# Mutating a nanobody against a Bet v I/Major latex protein domain

The target was a Bet v I/Major latex protein domain-containing protein from the 50 kb inversion clade.

Target sequence: MIMGVVTQEYATPVAVPPTRLFKAMALDFHNLFPKIVEQIKSIEIIEGNGGPGTIKKLTLIEGDITEYKLHRVDEIDEARFVYNFSAIEGSDWGETLEKVSFESQLVEGSNGGSIRKVRVQFFTKGDTTISEKELKAWQAKVEGLVKIVERFLLANPDY

Starting nanobody, numbered sequentially along the chain: DVQLVESGGGLVQPGGSLRLSCAASGFISSLSEIGWFRQAPGKEREFIGSIFIEAEFYFYAVSEKGRFTISRDNSKNTLYLQMNSLRPEDTAVYYCAAVGKDNEDMRFDYWGQGTLVTVSS

In silico complex, binder last:
């Protein structure tokens, strides 16, 4: 039974245009991230064709430990730069989480860049709580992935 | 203010290994990323890889093919570059560099003086 929802919202400036960032972060996510993020071994589409309802399996390696997450695409809209998905299963969750909903939209930023607006919702089970320290750690991980993509795009202008 | 000091360079035979160190000091809490570059004689400076400090993600240049590994000593504010199966083409000055948290264009603004690696056949 879901016992609570913890919500985190933030916005991040990114030094690349929304069209380039959306390609990398949404459209090409499953091909690109395993190539540029060491901890991501693979991202496999196991159901669907990339649209809403698509299931992606992420295989993650940290040290000697292999973990997985299942992501479901909830909404993808290239014209509005919207990519919403939910992590619906995680091998390391135990009985703490039902799902984590990620909503993002890119808008034009300064100097030809982007502003990435994010809303994350943690759907918790039982009496599970999420501390401010844990929320900041989650945000740092997500923003770190965006910075890796940003560096890749700056280094690869023909992408 | 941040200081970066590389060490561990030297002469090594082809096929050998070498570990470079980058000691960071000063206002290092202001940094978002620390990484390694190299510059071979007559060539442009080449990015090798980096760590995004808060997220603890490692990023390597796409041309890098697993011979080089970046790691950290959490207790000493030291970044390492482990280089294996070295080739004469790896002869270069190796630089440690860093990006500040306020740097929106992700430019590497802090640089060490470099350490020379010579791979001699």
């Amino acid at each position: 039974m879901i016992m609570g929802v913890v919500t985190q919202e933030y916005a991040t400036p990114v030094a690349v245009p929304p069209t380039r960032l959306f390609k990398a972060m949404a459209l090409d996510f499953h091909n690109l991230f395993p190539k540029i993020v060491e901890q991501i071994k693979s991202i496999e589409i196991i159901e669907g064709n990339g649209g809403p309802g698509t299931i992606k399996k992420l295989t993650l390696i940290e040290g000697d430990i292999t973990e997985y997450k299942l992501h479901r695409v909830d909404e993808i809209d290239e014209a509005r730069f919207v990519y919403n998905f939910s992590a619906i299963e995680g091998s390391d969750w135990g009985e703490t989480l039902e799902k984590v909903s990620f909503e993002s939209q890119l808008v034009e930023g300064s100097n030809g860049g982007s502003i990435r607006k994010v809303r994350v919702q943690f759907f918790t089970k039982g009496d599970t709580t999420i501390s401010e320290k844990e929320l900041k750690a989650w945000q740092a991980k997500v923003e770190g992935l965006v910075k890796i993509v940003e560096r890749f795009l700056l280094a690869n202008p023909d992408y | 203010d941040v200081q970066l000091v590389e060490s561990g360079g030297g002469l090594v035979q082809p096929g050998g290994s070498l570990r470079l160190s980058c000691a960071a000091s000063g206002f290092i809490s202001s940094l978002s990323e620390i990484g390694w570059f190299r510059q071979a004689p007559g060539k442009e400076r080449e990015f090798i890889g980096s760590i995004f400090i808060e997220a603890e993600f490692y990023f390597y240049a796409v041309s890098e093919k697993g011979r080089f590994t970046i790691s950290r000593d959490n207790s000493k504010n030291t970044l390492y570059l482990q280089m294996n199966s070295l080739r004469p083409e790896d002869t270069a000055v190796y630089y440690c560099a860093a990006v500040g948290k306020d740097n929106e264009d992700m430019r590497f603004d802090y640089w060490g003086q470099g350490t020379l690696v010579t791979v001699s056949s």

Every structure and binding outcome here was predicted by computation, and none was measured.

## F to H at position 59

This mutation produced weaker predicted binding. In the binder's CDR2, F59 had rested against the target's helical residues I36, I148, R151 and F152. Histidine kept only I148, and binder E33 also stopped packing against target R151. A smaller, more polar ring probably covered this largely hydrophobic patch less well. The starting design remained the baseline.

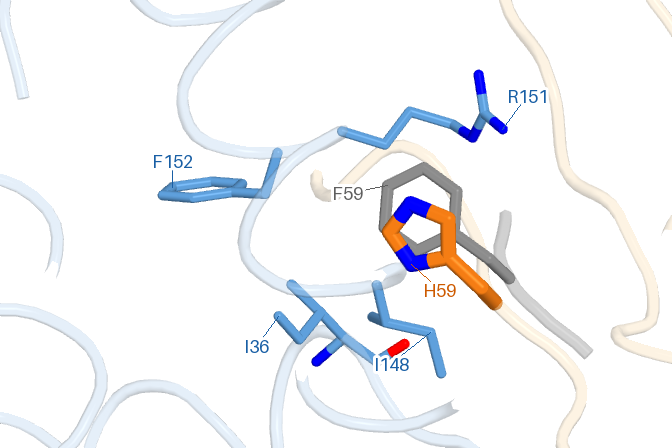
F to H at position 59, with the old side chain in gray, the new one in orange, and target I36, I148, R151 and F152 in blue. These views use one predicted model apiece and draw its polar contacts as dashes; a bond that most other predictions lack is treated as absent in the text.

## V to T at position 99

The predicted outcome for engagement of the target was essentially no change. Valine and threonine both only grazed target R151 from this CDR3 position. Binder E33 again lost its packing against R151, which suggested that this loss alone mattered little. The baseline stayed as it was.

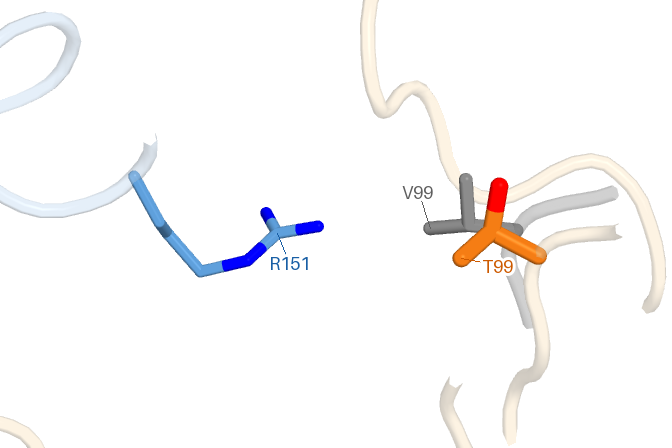
V to T at position 99, beside target R151.

## F to Q at position 52 and Y to N at position 58

Together, these CDR2 mutations were predicted to strengthen binding greatly. Binder Q52 retained the phenylalanine's contacts with target K147 and I148 and added G144. Binder Y58 had only skimmed the target, whereas N58 lay against the target's loop residues E38 and Q39 and hydrogen-bonded to both, including a backbone-to-backbone bond with E38.

Nearby, binder Y60 formed a backbone-to-backbone hydrogen bond with target I36 and binder A55 settled against target K141, although binder F57 lost target I148. A compact polar residue may have let CDR2 fit closer to the loop, but neither mutation was tested alone. The double variant became the baseline.

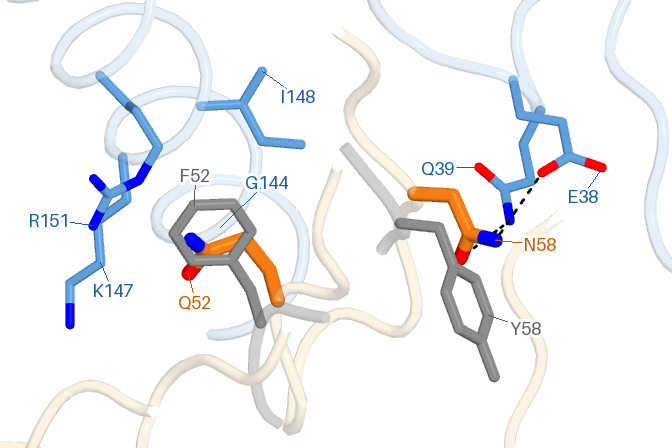
F to Q at position 52 and Y to N at position 58, with target E38, Q39, G144, K147, I148 and R151.

## F to M at position 59

With this mutation in the binder, predicted affinity rose. Methionine held on to target I148, R151 and F152 while giving up I36, so the contacts alone did not explain the gain. Its flexible, nonpolar chain may have fitted the patch more comfortably than a rigid ring. M59 was carried forward.

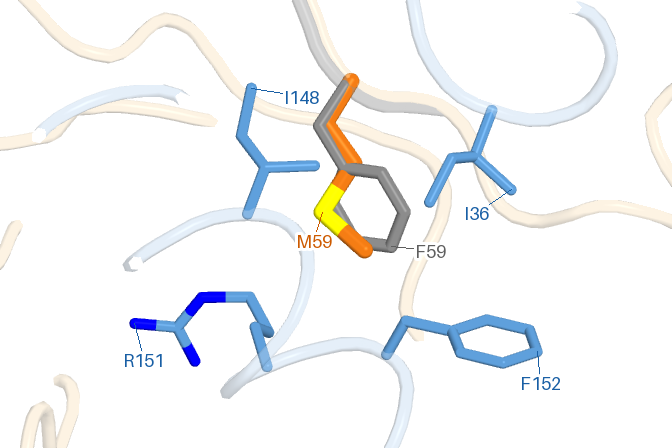
F to M at position 59, with target I36, I148, R151 and F152.

## Q to D at position 52

This mutation was likely a large setback for modelled binding. Aspartate formed a salt bridge with target K147, but the glutamine's packing against target G144, K147 and I148 disappeared. The charge pair probably could not repay the lost packing and the cost of stripping water from a short, charged side chain. The baseline kept Q52.

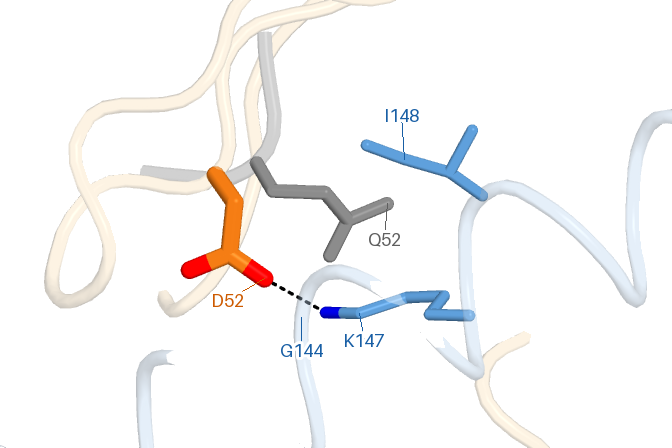
Q to D at position 52, with target G144, K147 and I148.

## A to W at position 55

This variant was expected to bind far worse. In CDR2, A55 had made a backbone hydrogen bond to target K141. Tryptophan instead pressed against target A137, A140 and K141 and hydrogen-bonded to the backbone of A140. Meanwhile, binder Q52 lost target G144, and binder F57 traded target V37 for I148. The bulky ring may have won its contacts by displacing the rest of CDR2. A55 stayed.

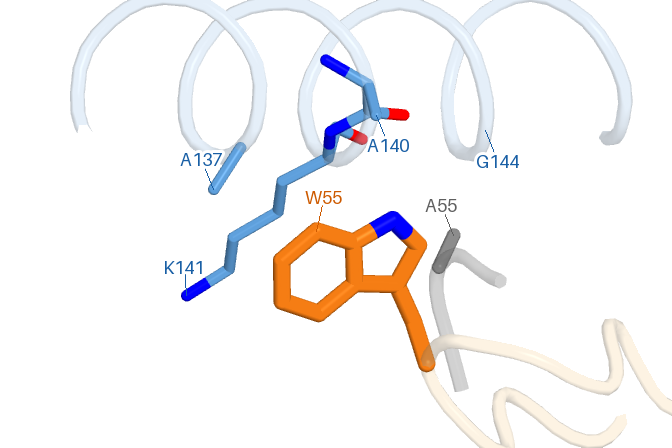
A to W at position 55, with target A137, A140, K141 and G144.

## E to R at position 33

What this charge reversal produced was much weaker predicted binding. In CDR1, E33 had formed a salt bridge with target R151, and arginine would presumably set like charges opposite each other. The variant could not be placed reliably on the target, so its contacts were unknown. The baseline was unchanged.

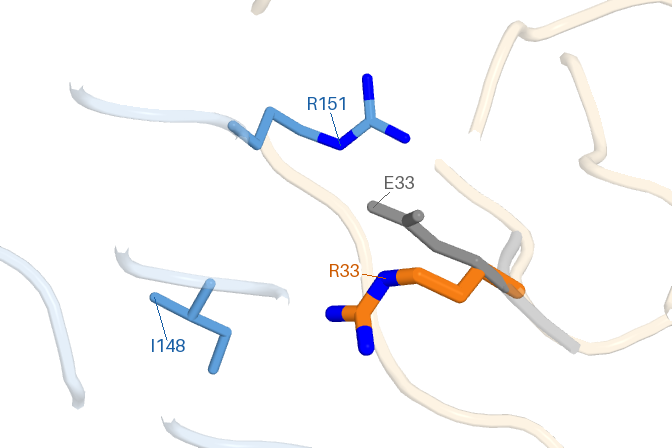
E to R at position 33, laid onto the baseline's pose, with target I148 and R151.

## N to S at position 58

The computed outcome for engagement of the target was a loss. Serine preserved the backbone bonds to target E38 and Q39 and a further hydrogen bond to Q39. It lacked the asparagine's additional hydrogen bond to E38 and its packing against both residues, plausibly because of its shorter reach. N58 was retained.

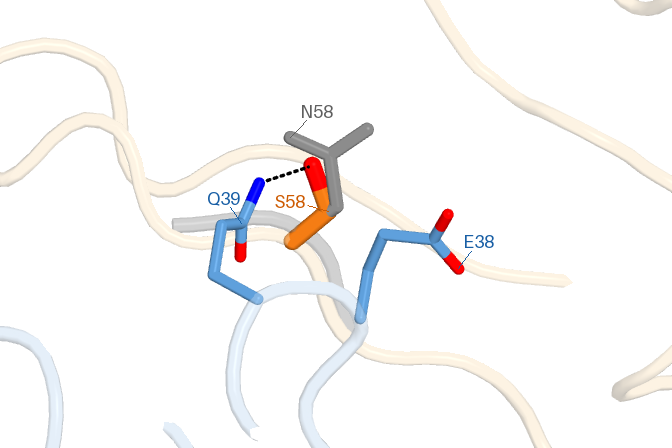
N to S at position 58, with target E38 and Q39.

## E to Y at position 33

In the computational screen, this mutation was predicted to weaken binding sharply. No trustworthy arrangement of the complex emerged, so new contacts could not be assigned. Neutral tyrosine, like arginine, could not supply the salt bridge to target R151, which pointed to a need for the acid, although added bulk may also have hurt. The baseline kept E33.

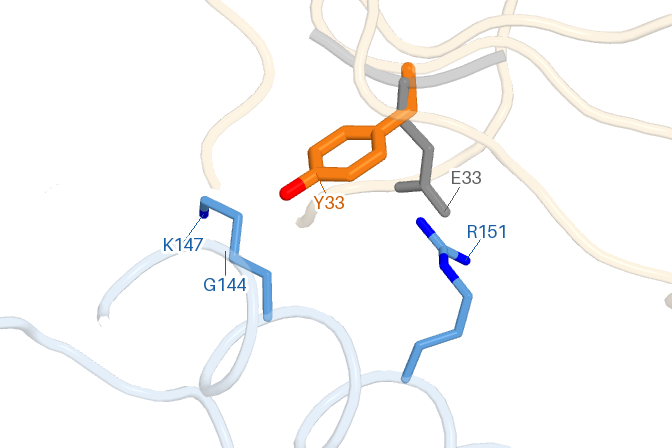
E to Y at position 33, laid onto the baseline's pose, with target G144, K147 and R151.

## Q to Y at position 52 and N to Y at position 58

When both tyrosines went into the binder, predicted affinity fell steeply. Y52 touched target K147 and I148 and gained a hydrogen bond to R151, but lost G144. Y58 kept the backbone bonds to target E38 and Q39, but lost the other hydrogen bonds and the packing against Q39. Aromatic rings may have suited these sites less well than amides, though the blame could not be divided. Neither mutation was kept.

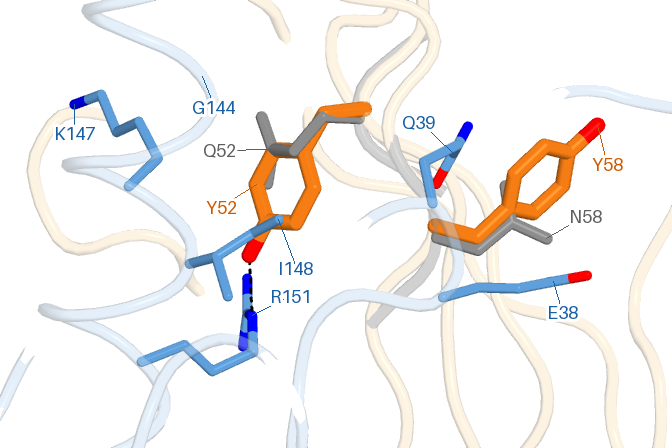
Q to Y at position 52 and N to Y at position 58, with target E38, Q39, G144, K147, I148 and R151.

## F to W at position 57

For predicted binding, this CDR2 mutation was likely a wash. Binder F57 had sat between the target's loop residues V37 and Q39 and its helical residues K141 and L145. Tryptophan kept these neighbors, reached target I40, G144 and I148, and hydrogen-bonded to the backbone of K141. The contacts did not reveal why this broader footprint brought no benefit. The baseline stood.

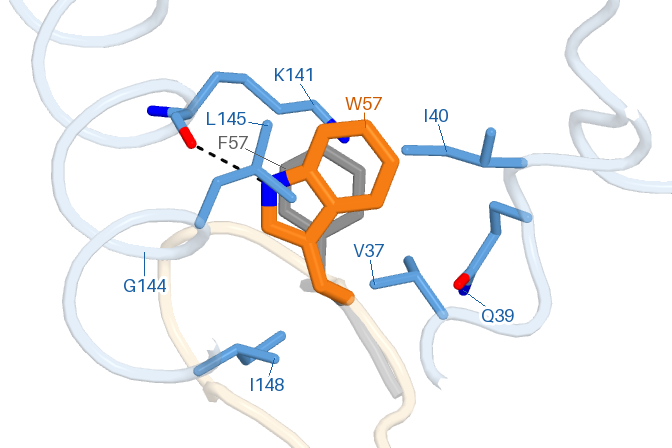
F to W at position 57, with target V37, Q39, I40, K141, G144, L145 and I148.

## F to L at position 57

The leucine variant bound better, according to the prediction. L57 gave up target V37, kept Q39, K141 and L145, and added G144 and I148 along the helix. Tryptophan had reached those residues too, so the advantage probably came from how easily a smaller, aliphatic side chain fitted among them. L57 joined the baseline.

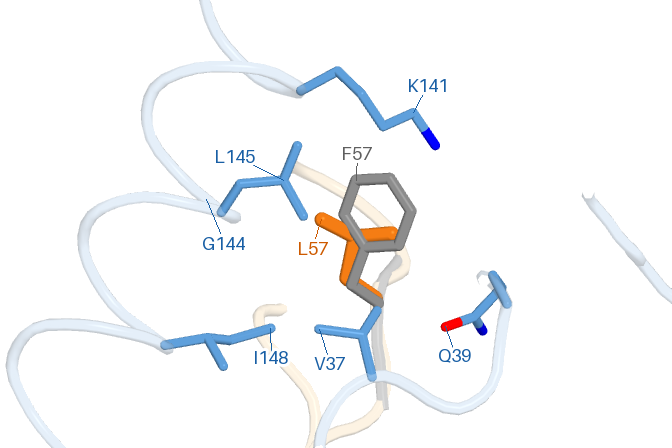
F to L at position 57, with target V37, Q39, K141, G144, L145 and I148.

## E to G at position 54 and M to I at position 59

This pair of CDR2 mutations produced far weaker modelled binding. Binder E54 had leaned on target A140, whereas glycine made no lasting contact. I59 kept target I148 but lost the methionine's contacts with R151 and F152, and binder N58 lost a hydrogen bond to target Q39. Glycine may have loosened the loop, and branched isoleucine may have lacked reach, but their effects were not separated. Both were discarded.

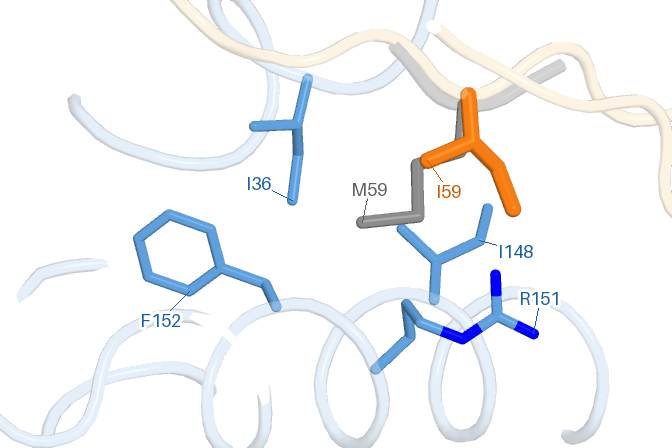
M to I at position 59, with target I36, I148, R151 and F152.

## N to S at position 58 and F to I at position 108

The outcome for predicted engagement was little or no change. S58 kept the backbone bonds to target E38 and Q39 and, this time, the packing against E38, while losing the asparagine's other hydrogen bonds. In CDR3, F108 had lain against target R151, which isoleucine only brushed.

Serine alone had been a loss earlier, and the contacts did not clearly explain the difference. Both the partner mutation and the newer baseline containing L57 could have played a part. The pair was not carried forward.

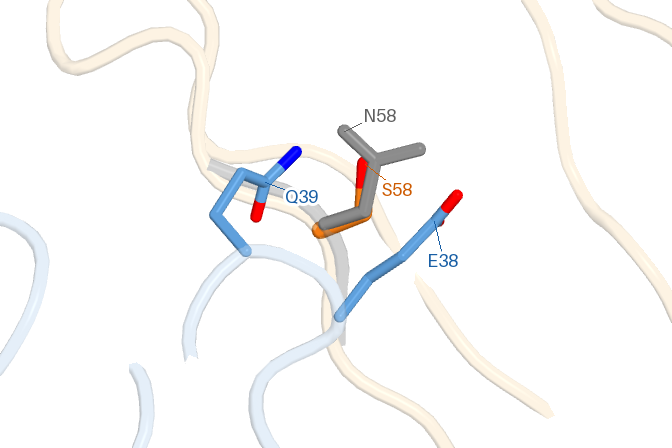
N to S at position 58, with target E38 and Q39.

## S to I at position 32

This CDR1 mutation was predicted to leave binding about the same. Serine had made only glancing contact with target K147, and isoleucine found no consistent partner, suggesting a position at the margin of the interface. The baseline kept S32.

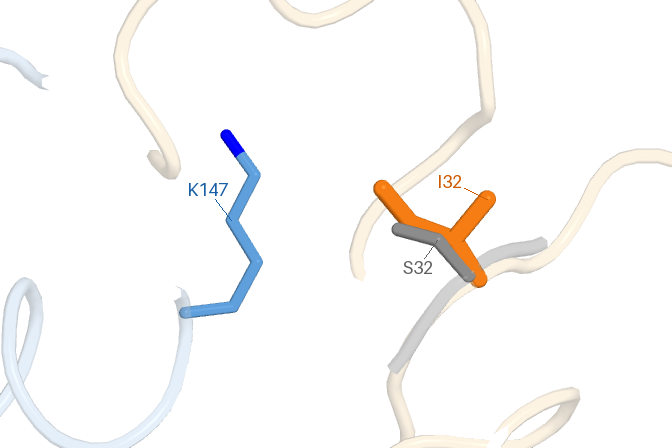
S to I at position 32, near target K147.

## The final design and what the target wants

The best design overall had this sequence: DVQLVESGGGLVQPGGSLRLSCAASGFISSLSEIGWFRQAPGKEREFIGSIQIEAELNMYAVSEKGRFTISRDNSKNTLYLQMNSLRPEDTAVYYCAAVGKDNEDMRFDYWGQGTLVTVSS

It carried F to Q at position 52, F to L at position 57, Y to N at position 58 and F to M at position 59, all in CDR2. It was predicted to bind far better than the starting nanobody, with a confidently modelled interface.

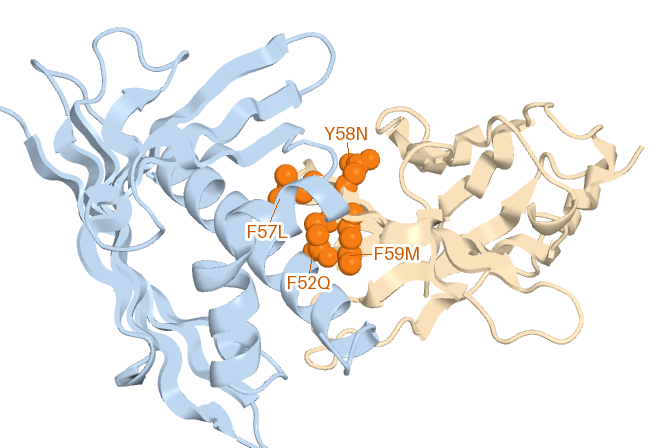
The whole final complex, with the target in pale blue, the binder in pale orange, and the side chains that differ from the start as orange spheres.

The predictions favored medium-sized, nonpolar side chains against the target's helices: leucine at binder position 57 for target G144, L145 and I148, and methionine at 59 for target I148, R151 and F152. They also favored a pair of neutral amides, with binder Q52 along target G144, K147 and I148 and binder N58 hydrogen-bonded to the target's loop at E38 and Q39. Glutamate was strongly preferred at position 33, opposite target R151, and alanine over a bulky ring at 55.

Around this core, binder F47, M106 and F108 also met target R151, while framework residues Y60 and K65 engaged the target's stretch from P34 to E38, although none was mutated on its own. Positions 32 and 99 were indifferent to the mutations tried.

The predictions argued against removing the acid at 33, and against aspartate at 52, tryptophan at 55 and histidine at 59. They also disfavored paired tyrosines at 52 and 58, glycine at 54 combined with isoleucine at 59, and serine at 58 on its own. On this surface, a side chain that fitted its site appeared to matter more than one that touched more of the target.